# Side-chain preferences of a nanobody modelled against ribosomal protein bS18

The target was bS18 from Salinibacter ruber, a protein of the small ribosomal subunit. Its modelled binding site combined a helix bearing acidic and aromatic side chains, a neighboring valine-containing surface, and a polar loop near the N terminus.

Target sequence: MADQNDVDYEHLEYVDYKDTEFLEQFINNQGKILPRRVTGVPARVQRQITKAIKRARHLALMPYVSESVR

Starting nanobody sequence: EVQLLESGGGEVQPGGSLRLSCAASGFRFSIYAMSWYRQAPGKQREWVSVINFLGITRYAESVKGRFTISRDNAKNTLYLQMSSLRAEDTAVYYCVRATKAELPGEPSDDAYWGQGTLVTVKP

A model of the two together, with the target as the first chain:
Amino acid sequence: MADQNDVDYEHLEYVDYKDTEFLEQFINNQGKILPRRVTGVPARVQRQITKAIKRARHLALMPYVSESVR
Amino acid sequence: EVQLLESGGGEVQPGGSLRLSCAASGFRFSIYAMSWYRQAPGKQREWVSVINFLGITRYAESVKGRFTISRDNAKNTLYLQMSSLRAEDTAVYYCVRATKAELPGEPSDDAYWGQGTLVTVKP
């Protein structure tokens, strides 16, 4: 049986900065971008996610770091 | 509404195998990390395995080499193939959708949990 669980993150060419549901997974409750050590994704993928988050913030689609912690 | 429905549990002899399934609905399954947790009687919930949106997997040391997590995004289904089962694997197994892309640890209050499926490995 062919293995259907193989990862091919080489095909992840683009991270959509408008897909805030996806991007919110990569920021913590304070709004800081999760480091690669925590997310476990390849460096290329992490850079694309970071770039998309920063672009979304610049365009006011996502918040910057907040002090909503209590 | 996020729904996670586990199945495939049952009784099995030591050394036996089971395949657990989790049917997911109500959310974009393919973009979330999915995990299995388990809870044995009288013990705290224990992380078992995780698979992220890229298919990268991690396992608790106690199950490495015996359990295989997988996902089928076309069917919105998460799997856990369990083999070489032991009495200490007896537990209720839970399908969990994470809310953040963090390595496994304590589940957050925002995680979504299924109802669980019981696995009993007979002594």

All structures and effects on binding were computed predictions, and none was measured. Residues were numbered sequentially along each chain, without an antibody numbering scheme.

The starting nanobody used all three complementarity-determining regions (CDRs). CDR1 lay against target Asp19, Glu21, Phe22 and Gln25, while CDR2 covered a hydrophobic patch that included Phe22, Phe26 and Val41. CDR3 reached target residues Glu24 to Ile27 and Val38, and the framework met target Asn5. Each candidate was compared with the parent sequence, meaning the best design at that point.

## CDR3 and the surface around target Val38

The CDR3 swaps p.Thr99Ser + p.Pro104Thr increased predicted affinity. Binder Ser99, like the threonine before it, only grazed target Gln25. At binder position 104, proline had made no lasting contact, whereas threonine rested against target Val38. That added packing, or a less constrained backbone, may have helped, although neither swap was tested alone. Both were carried forward.

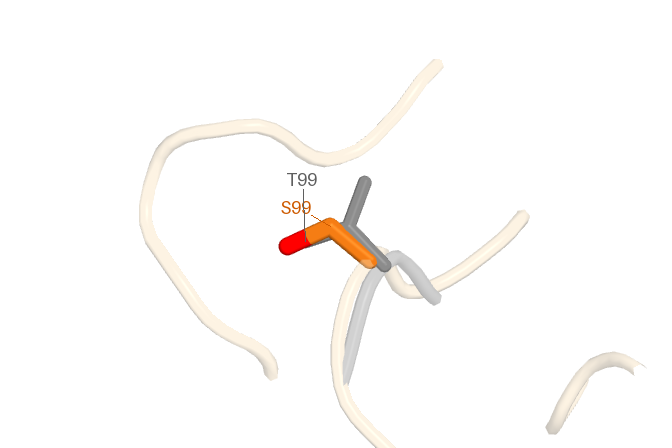
The p.Thr99Ser swap, with the old side chain in gray and the new in orange; target residues, blue in the close-ups, were too distant to be drawn here. Dashes in these pictures mark polar contacts in a single prediction; a bond that most other predictions lack is treated as absent in the text.

With p.Glu102Leu in CDR3, predicted affinity was essentially unchanged. Glutamate and leucine both lay against target Val38, suggesting that this contact needed aliphatic carbons but no charge. New contacts from binder Ile56 and Thr57 to the target's N-terminal loop brought no net benefit, and the parent sequence was retained.

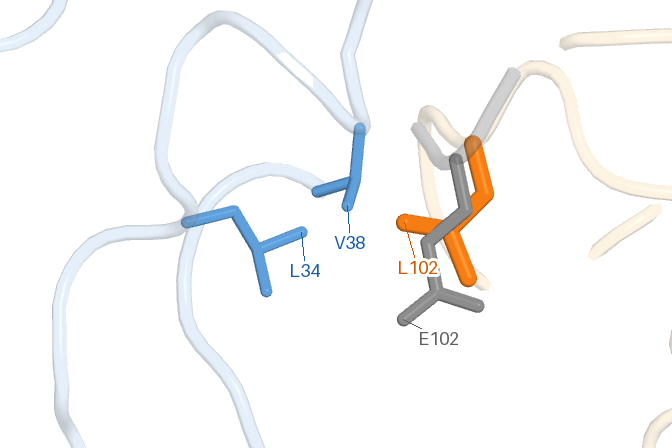
The p.Glu102Leu swap beside target Leu34 and Val38.

## CDR1 and CDR2 along the helix and N-terminal loop

The candidate p.Ala33Thr + p.Ala98Pro, altered in CDR1 and CDR3 respectively, was favored by the calculation. Binder position 33 remained at the fringe of target Gln25, and position 98 had no consistent partner before or after. The contacts changed in CDR2, where binder Phe53 left target Leu12, settled against Asp8 and His11, and formed a main-chain hydrogen bond with Asp8. Branched threonine and cyclic proline both restrict backbone geometry, so an indirect effect on loop shape was plausible, but their contributions could not be separated. The pair entered the parent sequence.

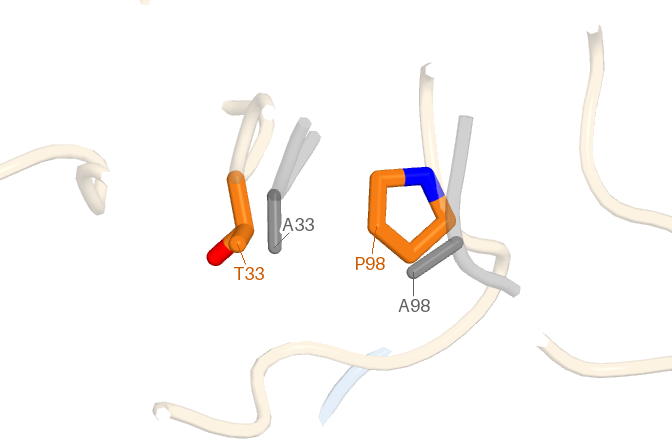
The p.Ala33Thr + p.Ala98Pro swaps, with no target residue near enough to be drawn.

After p.Tyr32Thr in CDR1, predicted binding was far weaker. The tyrosine had hydrogen-bonded to target Glu21 and lain across Glu21 and Gln25, whereas threonine kept only a marginal contact with Gln25. The nanobody shifted: its Ile31 lost target Glu21 and its Phe53 lost target Asp8, although its Arg28 gained a salt bridge to target Asp3. Threonine also has a hydroxyl, but it probably lacked the reach and flat surface of the aromatic ring. The swap was discarded.

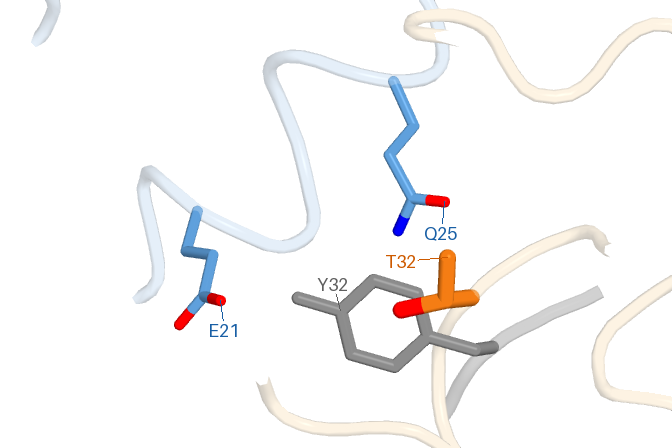
The p.Tyr32Thr swap with target Glu21 and Gln25.

The CDR2 swap p.Ile51Val gave slightly higher predicted affinity. Both side chains merely brushed target Asn5, but binder framework residue Arg71 now packed against that asparagine. Removing one carbon may have let the nearby framework fit the target loop more closely. Val51 was kept in the parent sequence.

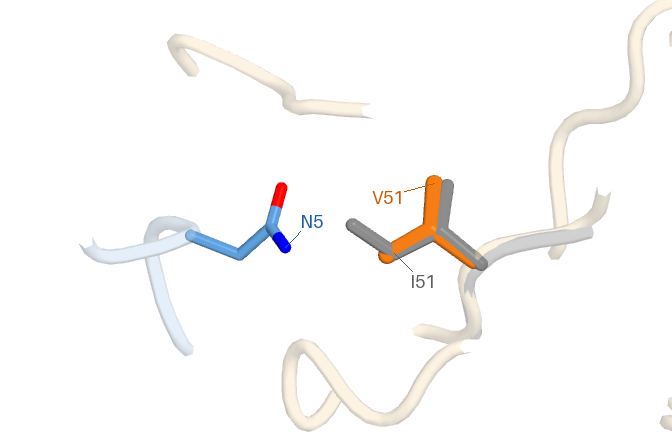
The p.Ile51Val swap near target Asn5.

## CDR3 along target Val38 to Gly40

When p.Glu102Leu + p.Leu103Phe was introduced into CDR3, the modelled interaction got weaker. Binder position 102 went from packing against target Val38 to skimming Leu34 and Val38. Binder Phe103 preserved the leucine's main-chain hydrogen bond to target Val38 and its contacts with Thr39 and Gly40. Elsewhere, binder Phe53 exchanged target Asp8 and His11 for Leu12. Because p.Glu102Leu had been neutral in an earlier background, the bulkier ring was a possible cause, alone or in combination. Neither swap was retained.

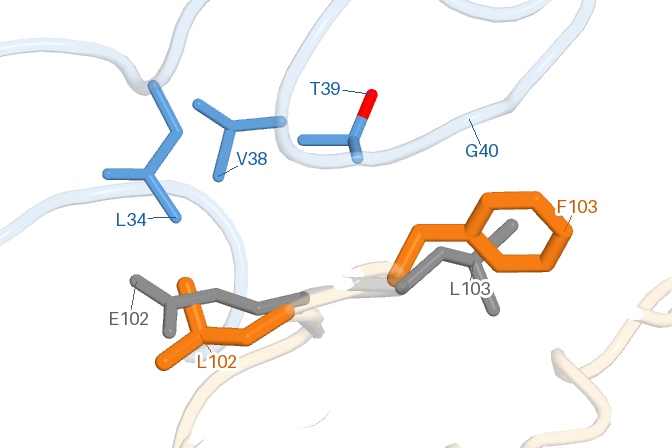
The p.Glu102Leu + p.Leu103Phe swaps with target Leu34, Val38, Thr39 and Gly40.

The neighboring swap p.Thr104Tyr left predicted binding about the same. Threonine had contacted only target Val38, whereas tyrosine spread over Arg37, Val38 and Gly40 and added a main-chain hydrogen bond to Val38. Binder Phe53 again lost target Asp8 and His11, so gains and losses may have offset each other. The parent sequence kept Thr104.

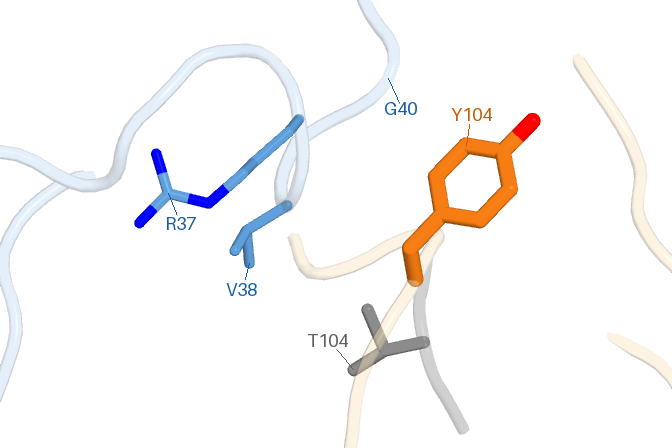
The p.Thr104Tyr swap with target Arg37, Val38 and Gly40.

## Polar margins and the hydrophobic patch

The calculation was indifferent to no single region alone in this part of the interface, which CDR1 and CDR2 shared with the nearby CDR3.

For p.Ser30Asn + p.Glu102Met, in CDR1 and CDR3, predicted affinity hardly moved. Binder Asn30 hydrogen-bonded to target Asp8, which serine had simply touched, and Met102 maintained the contact with target Val38. In the framework, Arg19 gained a salt bridge to target Asp3, while Arg71 lost its packing against target Asn5. Polar contacts compete with water, which may explain why the new ones yielded no net gain. The parent sequence stayed as it was.

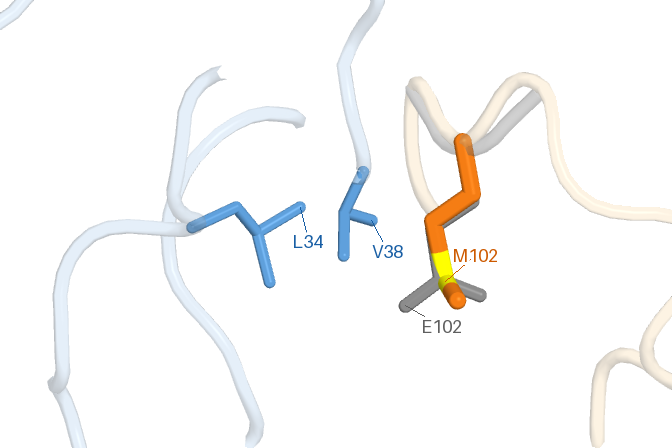
The p.Glu102Met swap beside target Leu34 and Val38.

In CDR2, p.Gly55Thr was neither favored nor disfavored by the calculation. Glycine had scarcely reached target Asn5 and Asp6, while threonine packed against Asn5 and Val7. Binder Ala74 gained a backbone hydrogen bond to target Asp6, but binder Phe53 released Asp8 and His11. The added side chain appeared to redistribute contacts along the target loop, and it was not adopted.

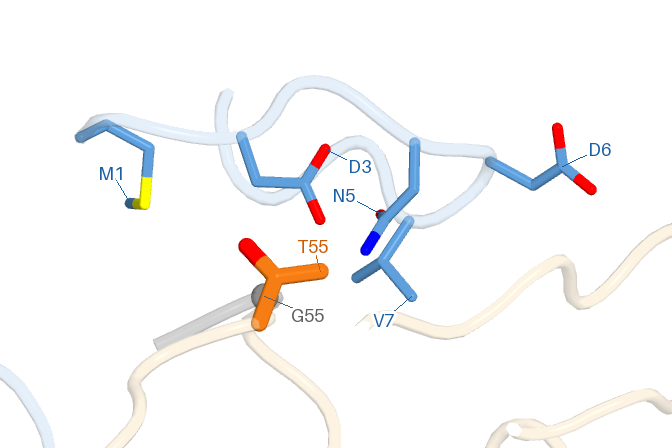
The p.Gly55Thr swap among target residues including Asn5, Asp6 and Val7.

The CDR2 pair p.Phe53Met + p.Ile56Met decreased predicted affinity. Binder Phe53 had spanned target Asp8, His11, Phe22, Phe26 and Val41. Methionine retained only the phenylalanines and lacked the main-chain bond to Asp8. Binder Met56 met target Gly40 and Pro42 more closely than isoleucine had, while binder Arg71 lost its hold on Asn5. A rigid ring probably filled the patch better than a flexible chain, though the effect of each swap remained unresolved. Both were dropped.

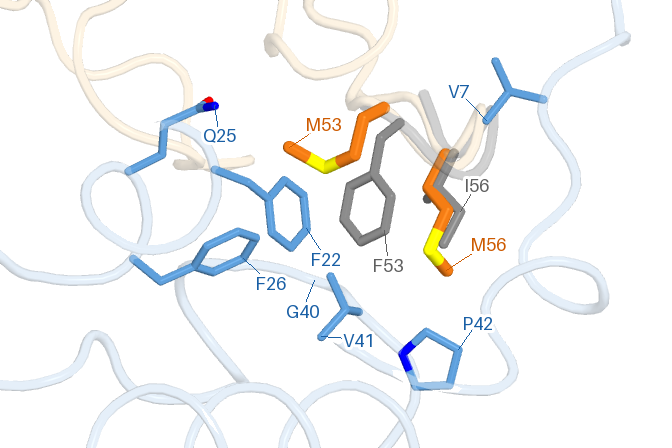
The p.Phe53Met + p.Ile56Met swaps with target residues including Phe22, Phe26, Gly40, Val41 and Pro42.

With p.Arg28Asn + p.Ile31Leu in CDR1, predicted affinity was much lower. Binder Arg28 had formed salt bridges with target Asp19 and Glu21, and the shorter, neutral asparagine found no stable partner. Binder Leu31 kept the contact with target Phe22 and the backbone hydrogen bond to Gln25, but lost Glu21, and the nanobody moved on the target. Loss of charge complementarity was a likely contributor, although altered branching at position 31 could also have mattered. The candidate was set aside.

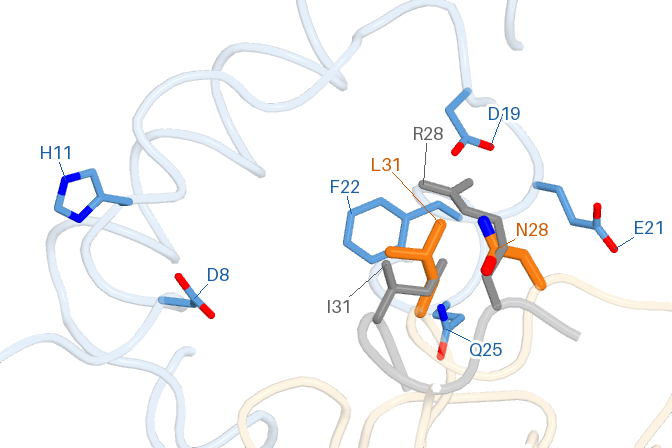
The p.Arg28Asn + p.Ile31Leu swaps with target residues including Asp19, Glu21, Phe22 and Gln25.

## The CDR3 edge and its CDR2 neighbors

The candidate p.Val51Ile + p.Leu103Phe, spanning CDR2 and CDR3, was disfavored by the calculation. Restoring binder Ile51 removed the faint contact with target Asn5. Binder Phe103 once more reproduced the leucine's contacts with target Val38, Thr39 and Gly40 without adding any. Reversing a slightly favorable swap may have accounted for part of the decline, so the ring's share was uncertain. The parent sequence kept Val51 and Leu103.

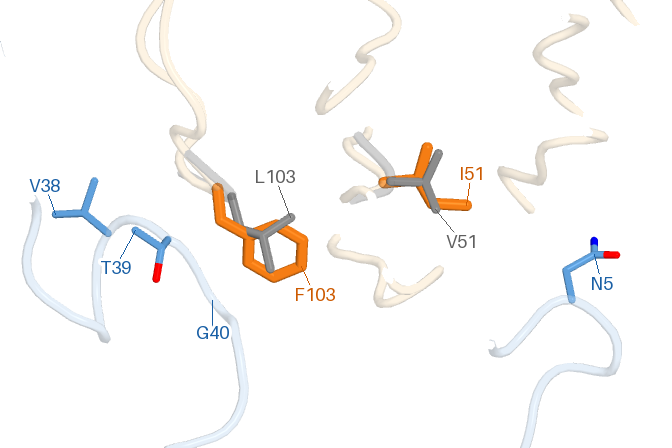
The p.Val51Ile + p.Leu103Phe swaps with target Asn5, Val38, Thr39 and Gly40.

The CDR3 swap p.Thr104Phe made predicted binding weaker. Phenylalanine kept the threonine's packing against target Val38 and added a main-chain bond to it and a contact with Gly40. Binder Phe53 lost target Asp8 and His11, but that had also happened with the tolerated tyrosine, so the contacts did not readily explain the result. The tyrosine hydroxyl may have suited the surroundings of target Arg37 better than a bare ring. Thr104 was retained.

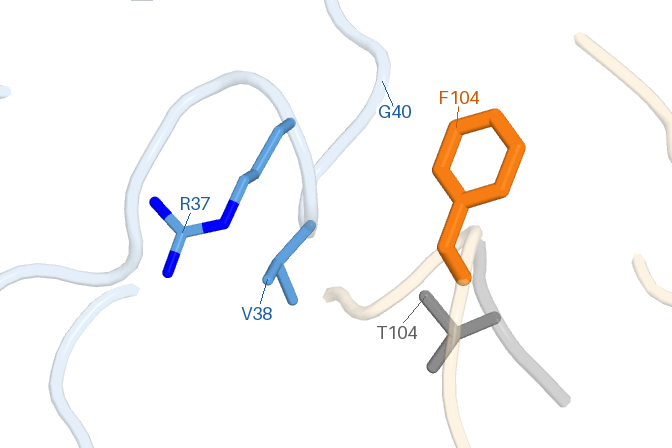
The p.Thr104Phe swap with target Arg37, Val38 and Gly40.

Following p.Gly105Asp in CDR3, the modelled interaction became slightly weaker. Neither residue engaged the target consistently, although binder Phe53 traded target Asp8 and His11 for Tyr9. No direct contact explained the change, but the loop may have benefited from glycine's backbone freedom. The swap was not carried forward.

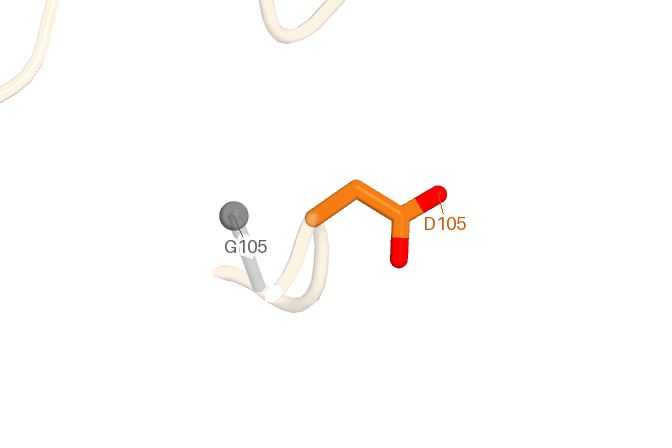
The p.Gly105Asp swap, with no target residue within drawing distance.

## The assembled interface

The best design carried p.Ala33Thr + p.Ile51Val + p.Ala98Pro + p.Thr99Ser + p.Pro104Thr. Its predicted affinity was far higher than that of the starting nanobody, and its interface was modelled with confidence.

Final nanobody sequence: EVQLLESGGGEVQPGGSLRLSCAASGFRFSIYTMSWYRQAPGKQREWVSVVNFLGITRYAESVKGRFTISRDNAKNTLYLQMSSLRAEDTAVYYCVRPSKAELTGEPSDDAYWGQGTLVTVKP

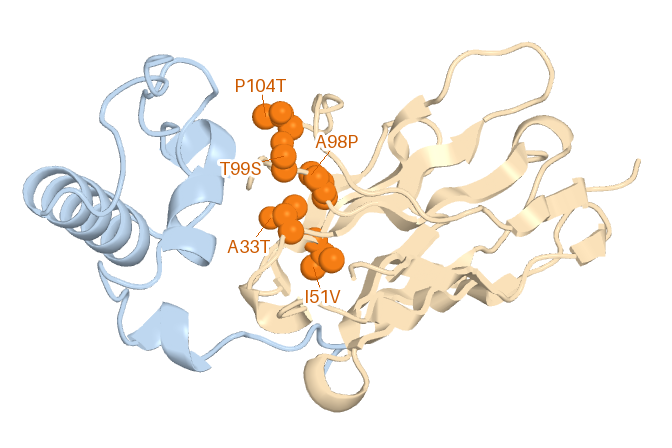
The whole final complex, with the target in pale blue, the binder in pale orange and the side chains that differ from the start as orange spheres.

In CDR1, the predictions favored a positive Arg28 facing target Asp19 and Glu21, a branched hydrophobic Ile31 against Glu21 and Phe22, and a Tyr32 able to both cover and hydrogen-bond to Glu21. In CDR2, they favored aromatic Phe53 on the hydrophobic patch, accompanied by Leu54, which was never varied. CDR3 relied heavily on hydrogen bonds involving backbone atoms, from binder Lys100 and Ala101 to the target's Glu24 to Ile27 stretch and from Leu103 to target Val38. Framework Arg71 and Asn73 held target Asn5 and Asp6.

The predicted gains came with compact residues around these contacts: Ser99 with Thr104, Thr33 with Pro98 and, slightly, Val51. Binder position 102 tolerated glutamate, leucine or methionine, and extra contacts alone were a poor guide to improvement. The calculation argued most strongly against shortening Tyr32 or replacing Arg28 and Ile31 together. It also disfavored paired methionines at 53 and 56, phenylalanine at 104, both combinations containing Phe103 and, mildly, aspartate at 105.